User: What surface does this nanobody cover on its target, a 4,5-dioxygenase from Acinetobacter?

Target sequence: MKYHAHVFFELDQTAQVQELHLRLQEVLSGSVTVSRLLYKAVGPLPKPMFQMEFSQDEFAQVKYVLTQIFHGFSILIHPLLENEYLAHTQYATWIGTPLNLNLECL

Starting nanobody: EVQLVESGGGLVQPGGSLRLSCVGSGRISSFFAIGWYRQAPGQEPEFLARIYRRGLLNYADSVKGRFTISRDLAKSTVYLQMDYLKPEDTAVYYCNADQYRTLTQAWGQGTQVTVSS

Predicted complex (target, then binder):
Amino acid sequence: MKYHAHVFFELDQTAQVQELHLRLQEVLSGSVTVSRLLYKAVGPLPKPMFQMEFSQDEFAQVKYVLTQIFHGFSILIHPLLENEYLAHTQYATWIGTPLNLNLECL
Amino acid sequence: EVQLVESGGGLVQPGGSLRLSCVGSGRISSFFAIGWYRQAPGQEPEFLARIYRRGLLNYADSVKGRFTISRDLAKSTVYLQMDYLKPEDTAVYYCNADQYRTLTQAWGQGTQVTVSS
């Protein structure tokens, strides 16, 4: 089972997030993929964010590290399922304040 | 790697119509969204319309009511019907496929549309 995490931020937090994003990559194994920062809405995602991809075996580690490094940020973790709507709703895990996703495009 | 090929551009008089086609080398249903952008010389690309994998449509306000996006999944083709064309619609029109999961995009080579009397 593969998962994506999305760490959401505001544009005025860009410098802070850039630093934490680099630190995140230093702490996690090379098997965890971390994207560049995206400053525009993408798919169902309403705010700037970056994406991570990882396996079930890495889930607990990634969740713990994100909770520590990105304390106070809204973070969505979801499985990669054929039914994207369920992946982003019923099977989603939120760290911090949940956001309203644009579910209509799912 | 999927390739996109646009066609259907050309010279048309003001008030006329054109239908653009975007043919994908693979199954277009595998992309999260496929859509159209245009770019006039010296300007940034302008979003026009997109169709999401599940069929939801999205239009820029500037073309709503004049342009219609559609698709034929069997032909791996997305269309842009452009009605009531104006000189300001003159641009190179690009097809774009968006893949949400990989945060990647594919672009066609573009097709020229010129609206002039």
């Amino acid at each position: 089972m593969k998962y994506h995490a999305h760490v959401f931020f505001e544009l005025d937090q860009t410098a802070q997030v850039q630093e934490l994003h680099l630190r995140l990559q230093e702490v996690l194994s090379g098997s965890v993929t971390v994207s560049r920062l995206l400053y525009k809405a993408v798919g169902p995602l309403p705010k700037p964010m970056f994406q991570m991809e990882f396996s079930q075996d890495e889930f607990a580690q990634v969740k713990y590290v994100l909770t520590q490094i990105f304390h106070g940020f809204s973070i969505l973790i979801h499985p990669l399922l054929e039914n994207e709507y369920l992946a982003h709703t019923q099977y989603a895990t939120w760290i911090g304040t949940p956001l309203n996703l644009n579910l209509e495009c799912l | 790697e999927v390739q996109l090929v646009e066609s259907g551009g050309g010279l048309v008089q003001p008030g006329g119509s054109l239908r653009l086609s975007c043919v994908g080398s693979g199954r277009i249903s595998s992309f999260f969204a496929i859509g159209w952008y245009r770019q006039a010389p010296g300007q940034e690309p302008e979003f026009l319309a997109r169709i999401y994998r599940r069929g939801l449509l999205n239009y820029a306000d500037s073309v709503k009511g004049r342009f219609t996006i559609s698709r034929d999944l069997a032909k791996s083709t997305v269309y842009l019907q452009m009605d009531y064309l104006k000189p300001e619609d003159t641009a190179v029109y690009y097809c774009n496929a968006d893949q949400y999961r990989t945060l990647t995009q594919a672009w066609g080579q573009g097709t020229q549309v010129t609206v002039s009397s």

Expert: It covers a patch of strands, loops and helices. Binder Tyr100 meets target His6 and His88, binder Arg101 pairs with target Glu84, and binder Leu103 rests against target Leu38, Met49 and Gln51. CDR1 and CDR2 cover the target's C-terminal end. Numbering is sequential along each chain, with no antibody scheme. All structures and outcomes here are computed, not measured.

User: Tell me plainly whether the binder edits Phe32→Gln, Arg53→Asn, Arg54→Met and Leu56→Asp together help or harm binding.

Expert: They harm predicted binding badly. In the parent, meaning the best design so far, Phe32, Arg54 and Leu56 cover the target's end around Cys105 and Leu106, while Arg53 only grazes target Glu84. This candidate has no reliable placement. Losing hydrophobic cover may matter, but no single edit can be blamed.

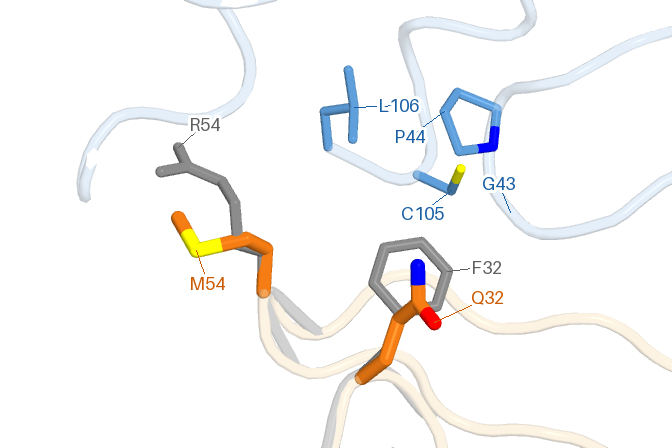
Phe32→Gln and Arg54→Met near target Cys105 and Leu106, with old side chains gray, new ones orange and target residues blue. Dashes in these pictures mark polar contacts in a single prediction; only those that persist from model to model count as bonds in the text.

User: What does Phe32→Pro do to affinity?

Expert: It raises predicted affinity, and this candidate becomes the parent. Proline keeps the CDR1 contact with target Gly43 and Cys105 but gives up Leu106. Binder Arg53 gains a salt bridge to target Glu84 and contact with Cys105, and binder Tyr52 reaches target Glu104, though binder Arg101 loses target His4, Gln51 and Leu80. A compact, rigid residue may let CDR2 settle closer.

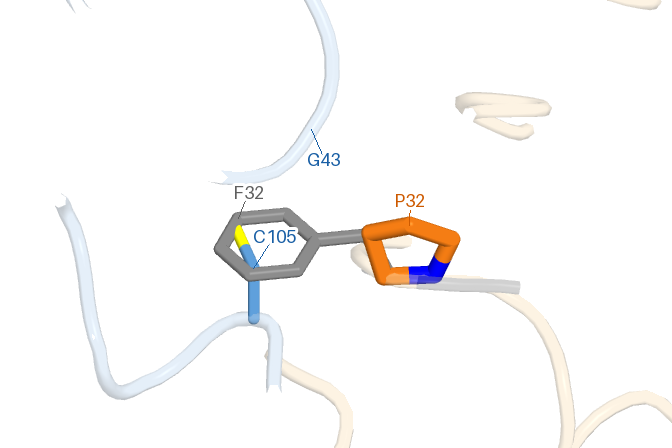
Phe32→Pro beside target Gly43 and Cys105.

User: True or false: combining Tyr52→Phe, Tyr100→Asp, Arg101→Trp and Thr104→Val strengthens binding.

Expert: False; predicted binding gets far weaker, and the binder finds no dependable position. The parent's Tyr100 hydrogen-bonds to target His6 and His88 and lies against Gly43, Pro44 and Leu45, a span aspartate probably cannot fill. Arg101's salt bridge also goes. Tyr52 loses its hydroxyl, and Thr104 only brushes target Arg36 to begin with. Their separate effects are unknown.

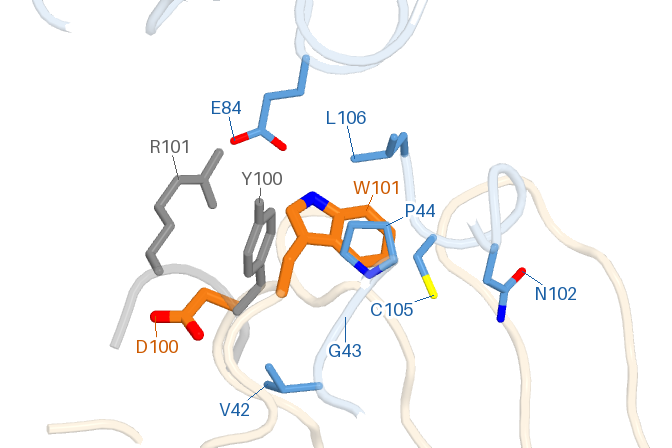
Tyr100→Asp and Arg101→Trp with target Gly43, Pro44 and Glu84.

User: Is Pro32→Leu a gain-of-affinity substitution?

Expert: No, it reduces predicted affinity. Leucine still touches target Gly43 and Cys105, but the CDR2 contacts that came with proline disappear, including binder Arg53's salt bridge. New hydrogen bonds from binder Arg101 to target Gln51 and Leu81 apparently do not compensate. Proline's value seems to lie in how it positions its neighbors.

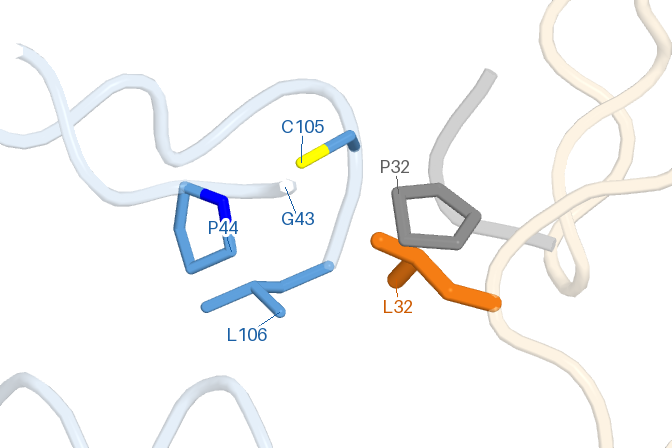
Pro32→Leu near target Gly43, Pro44 and Cys105.

User: In what direction, if any, would Pro32→Val with Tyr52→His move binding?

Expert: Steeply downward in the prediction, with no trustworthy arrangement of the complex. Both parent residues touch target Cys105, and Tyr52 also meets Glu104. Valine lacks proline's backbone constraint, and histidine is smaller and more polar than tyrosine; either could unsettle this corner.

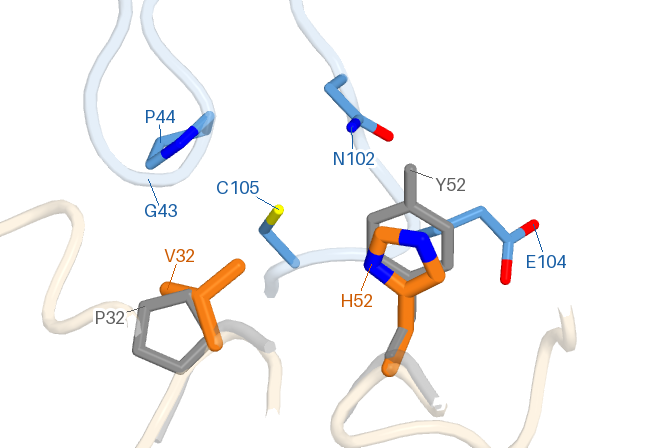
Pro32→Val and Tyr52→His around target Gly43, Glu104 and Cys105.

User: Pick the right word for binding with Arg53→Tyr and Leu103→Met: stronger or weaker?

Expert: Weaker, by a large predicted margin. Tyrosine cannot reproduce Arg53's salt bridge to target Glu84, and methionine is longer and more flexible than the leucine nestled against target Leu38, Met49 and Gln51. With no convincing model of the complex, either edit could be responsible.

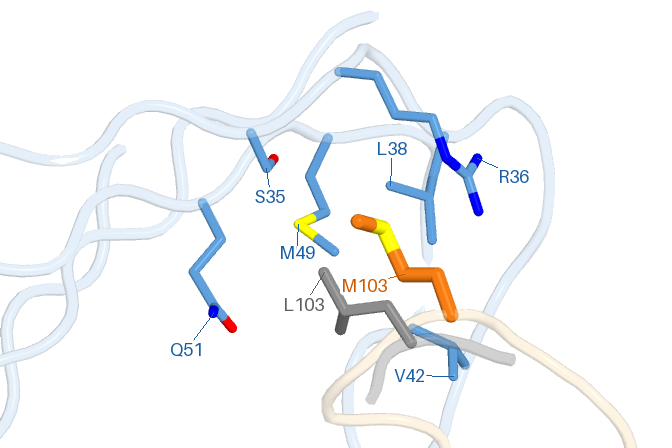
Leu103→Met among target Leu38, Met49 and Gln51.

User: Do Gln99→Asp and Tyr100→Trp help or harm?

Expert: They harm predicted binding. The parent's Gln99 only skims target Val42, whereas Tyr100 is bonded to target His6 and His88. Tryptophan is bulkier and lacks the hydroxyl, so it may fit poorly. The candidate's placement is uncertain, though, and the added charge could contribute too.

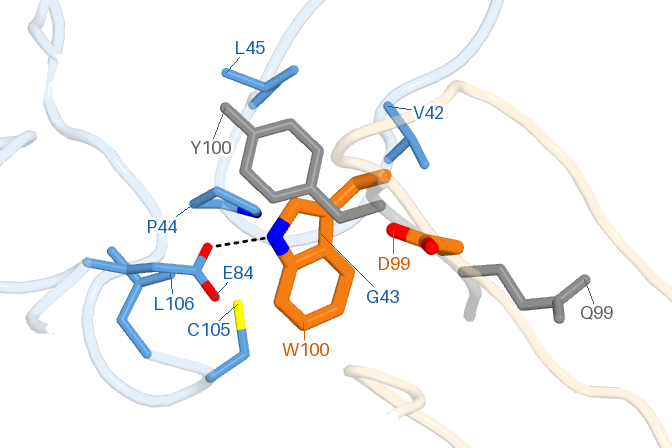
Gln99→Asp and Tyr100→Trp beside target Val42, Pro44 and Leu45.

User: Tell me what Tyr52→Leu plus Leu56→Phe does to affinity.

Expert: It lowers predicted affinity. Both CDR2 positions still touch target Glu104, but Leu52 misses the Cys105 contact that tyrosine makes, and Phe56 finds no new partner. The shorter reach at 52 is a plausible cause, though it is not isolated.

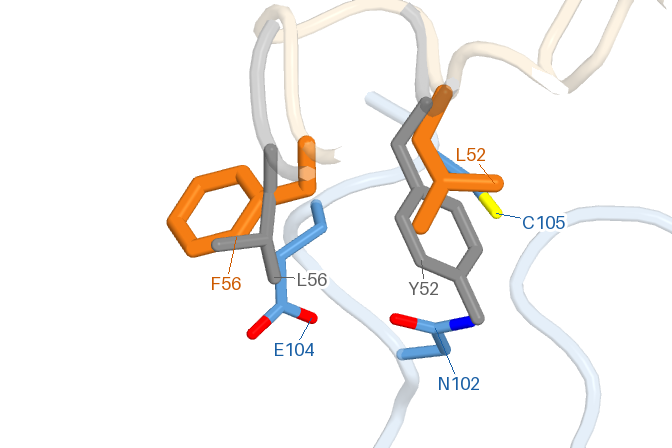
Tyr52→Leu and Leu56→Phe near target Glu104 and Cys105.

User: True or false: Leu103→Val strengthens binding.

Expert: False; modelled binding gets much weaker, and the binder has no clear resting place. Valine is still hydrophobic, but it is shorter and branches next to the backbone. It probably cannot reach across target Leu38, Met49 and Gln51 as leucine does.

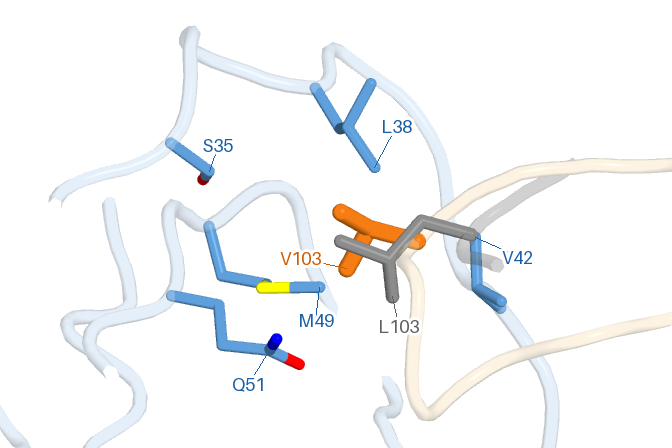
Leu103→Val facing target Leu38, Met49 and Gln51.

User: Is Leu56→Tyr a gain in affinity?

Expert: No, predicted affinity falls sharply. The parent's Leu56 touches only target Glu104, yet the candidate yields no credible complex. The larger ring may be hard to accommodate, but that modest contact does not explain so large a drop.

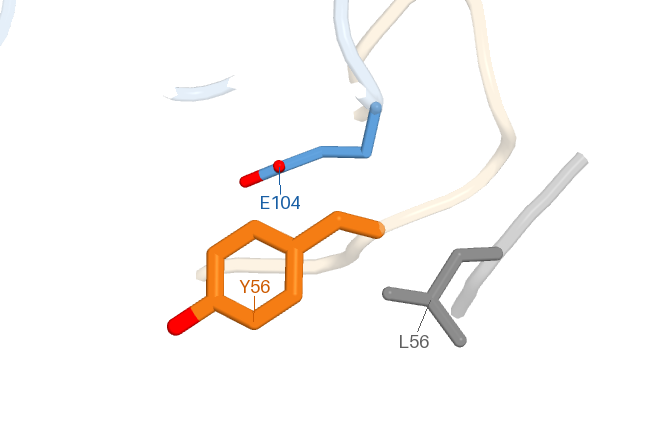
Leu56→Tyr next to target Glu104.

User: Which way, if any, would Thr102→Ser and Gln105→Glu move binding?

Expert: Upward, by prediction, and both edits carry into the new parent. Neither CDR3 position has a lasting target contact beforehand. Ser102 still has none, but binder Glu105 forms a salt bridge with target Lys40. That charge pairing is the likelier explanation, although neither edit appears alone.

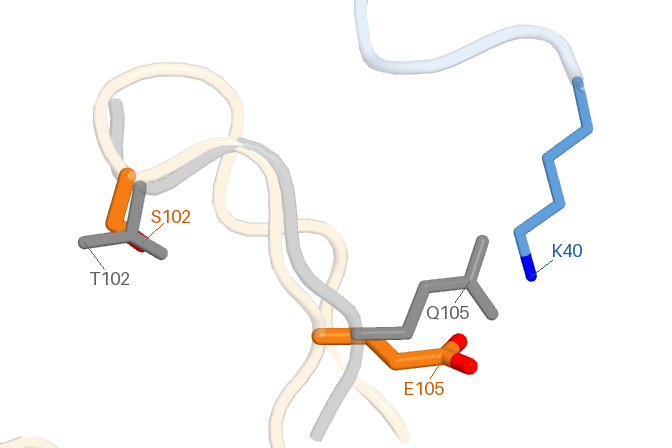
Thr102→Ser and Gln105→Glu with target Lys40.

User: Stronger or weaker with Leu103→Ile?

Expert: Much weaker in the prediction. Isoleucine keeps target Leu38 but loses Met49 and Gln51, and the drop comes despite new hydrogen bonds from binder Tyr100 to target His78 and binder Arg101 to target Leu81. Isoleucine matches leucine's size but branches early like valine, which suggests that shape matters here.

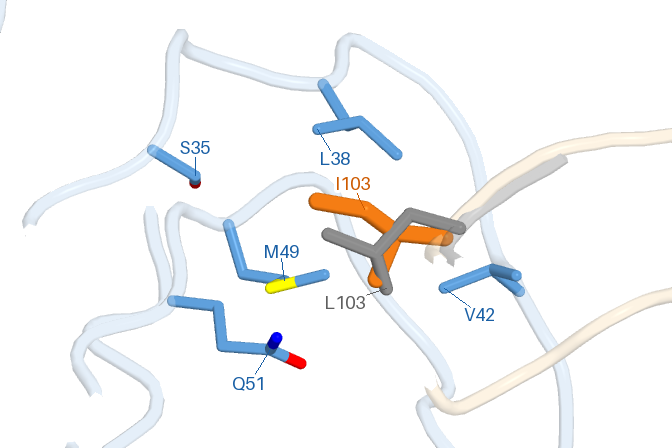
Leu103→Ile with target Leu38, Met49 and Gln51.

User: Plainly, does Arg53→Gly help or harm?

Expert: It greatly harms predicted binding, leaving the binder's position unresolved. Glycine removes the side chain that pairs with target Glu84 and lies along Cys105 and Leu106. It may also loosen CDR2, so the loss need not come from charge alone.

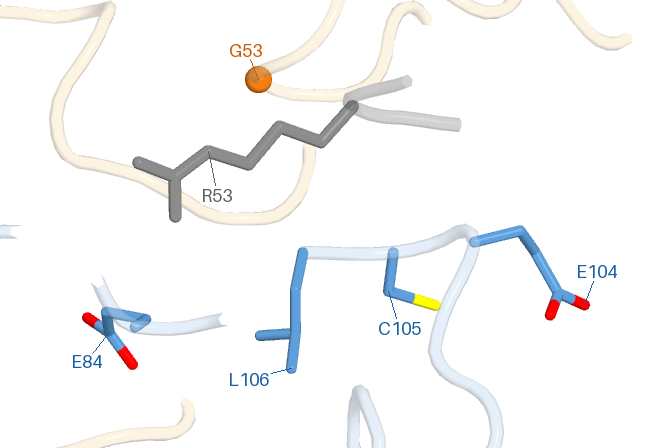
Arg53→Gly near target Glu84, Cys105 and Leu106.

User: What does Asp98→Asn do to affinity?

Expert: It lowers computed affinity. Asp98 touches target Val42 and hydrogen-bonds to the backbone of Gly43, while asparagine holds neither. The salt bridges from binder Arg53 and Glu105 also vanish, despite a new one from binder Arg27 to target Glu82 and added Arg101 contacts. The charged carboxylate, a stronger hydrogen-bond acceptor, may hold CDR3 in register.

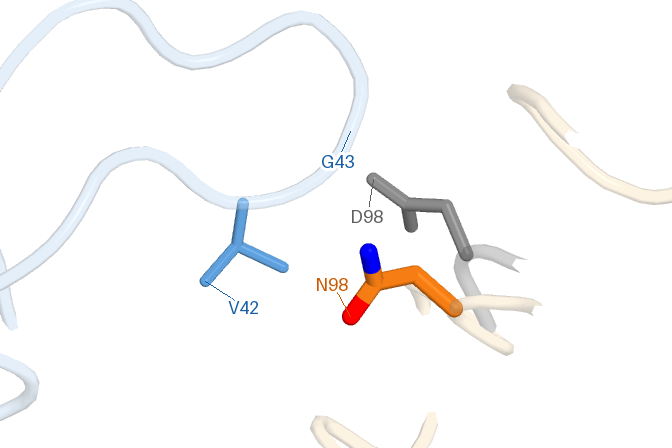
Asp98→Asn beside target Val42 and Gly43.

User: True or false: Phe31→Leu, Ala33→Ser, Arg54→Asn and Arg101→Tyr together strengthen binding.

Expert: True, predicted binding improves, and all four pass into the parent. Tyr101 trades arginine's salt bridge for a hydrogen bond to the same target Glu84, lies against His4, His78 and Leu80, and bonds through its backbone to Gln51. Asn54 keeps a backbone hydrogen bond with target Glu104 but gives up Tyr85 and Leu106. Positions 31 and 33 make no sustained contact before or after. The ring's broader fit may drive the gain, but the edits cannot be separated.

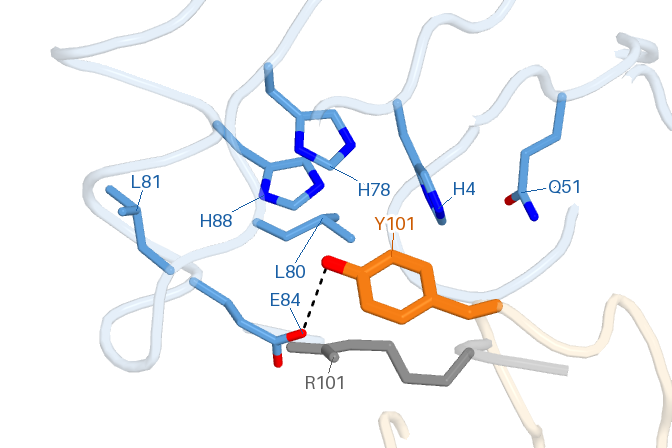
Arg101→Tyr among target His4, Gln51, His78, Leu80 and Glu84.

User: Is the combination of Tyr52→Pro, Leu56→Pro, Tyr101→Leu and Glu105→Lys a gain in affinity?

Expert: No, it greatly reduces predicted affinity, and no reliable complex emerges. Leucine removes Tyr101's ring and hydroxyl, and lysine puts a positive charge where glutamate pairs with target Lys40. The prolines could distort CDR2, where Tyr52 meets target Glu104 and Cys105 and Leu56 only grazes Glu104. Any of these might contribute.

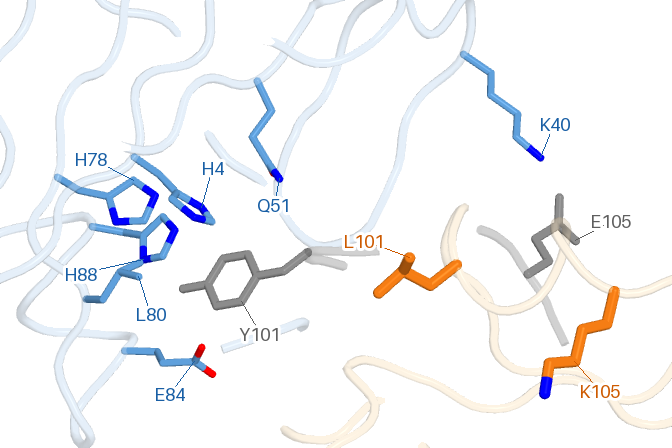
Tyr101→Leu and Glu105→Lys with target His4, Lys40, His78 and Glu84.

User: Which design comes out best overall?

Expert: The one carrying Phe31→Leu, Phe32→Pro, Ala33→Ser, Arg54→Asn, Arg101→Tyr, Thr102→Ser and Gln105→Glu. Its predicted binding is far better than the starting design's, with moderate confidence in the interface.

Final sequence: EVQLVESGGGLVQPGGSLRLSCVGSGRISSLPSIGWYRQAPGQEPEFLARIYRNGLLNYADSVKGRFTISRDLAKSTVYLQMDYLKPEDTAVYYCNADQYYSLTEAWGQGTQVTVSS

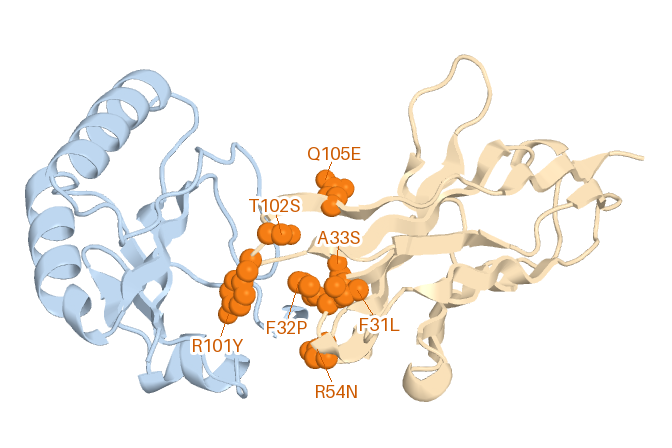
The whole final complex, with the target pale blue, the binder pale orange and side chains that differ from the start as orange spheres.

User: So what does this target want from a binder?

Expert: In CDR3, the predictions favor aspartate at binder position 98 for target Gly43's backbone and leucine at 103 against target Leu38, Met49 and Gln51. They also favor tyrosines at 100 and 101, with rings and hydroxyls suited to the target's histidines and Glu84, and glutamate at 105 opposite target Lys40, though that evidence comes from combined edits.

Around the target's C-terminal end, they favor compact, rigid proline at binder position 32, arginine at 53 reaching target Glu84, and, less certainly, tyrosine at 52. Position 54 keeps its backbone bond to target Glu104 with a smaller side chain.

They argue against valine or isoleucine at 103, neutralizing Asp98, stripping away Arg53's side chain, leucine at 32 and aromatic rings at 56. Even a chemically similar replacement can be costly in these models when its shape or charge no longer matches the site.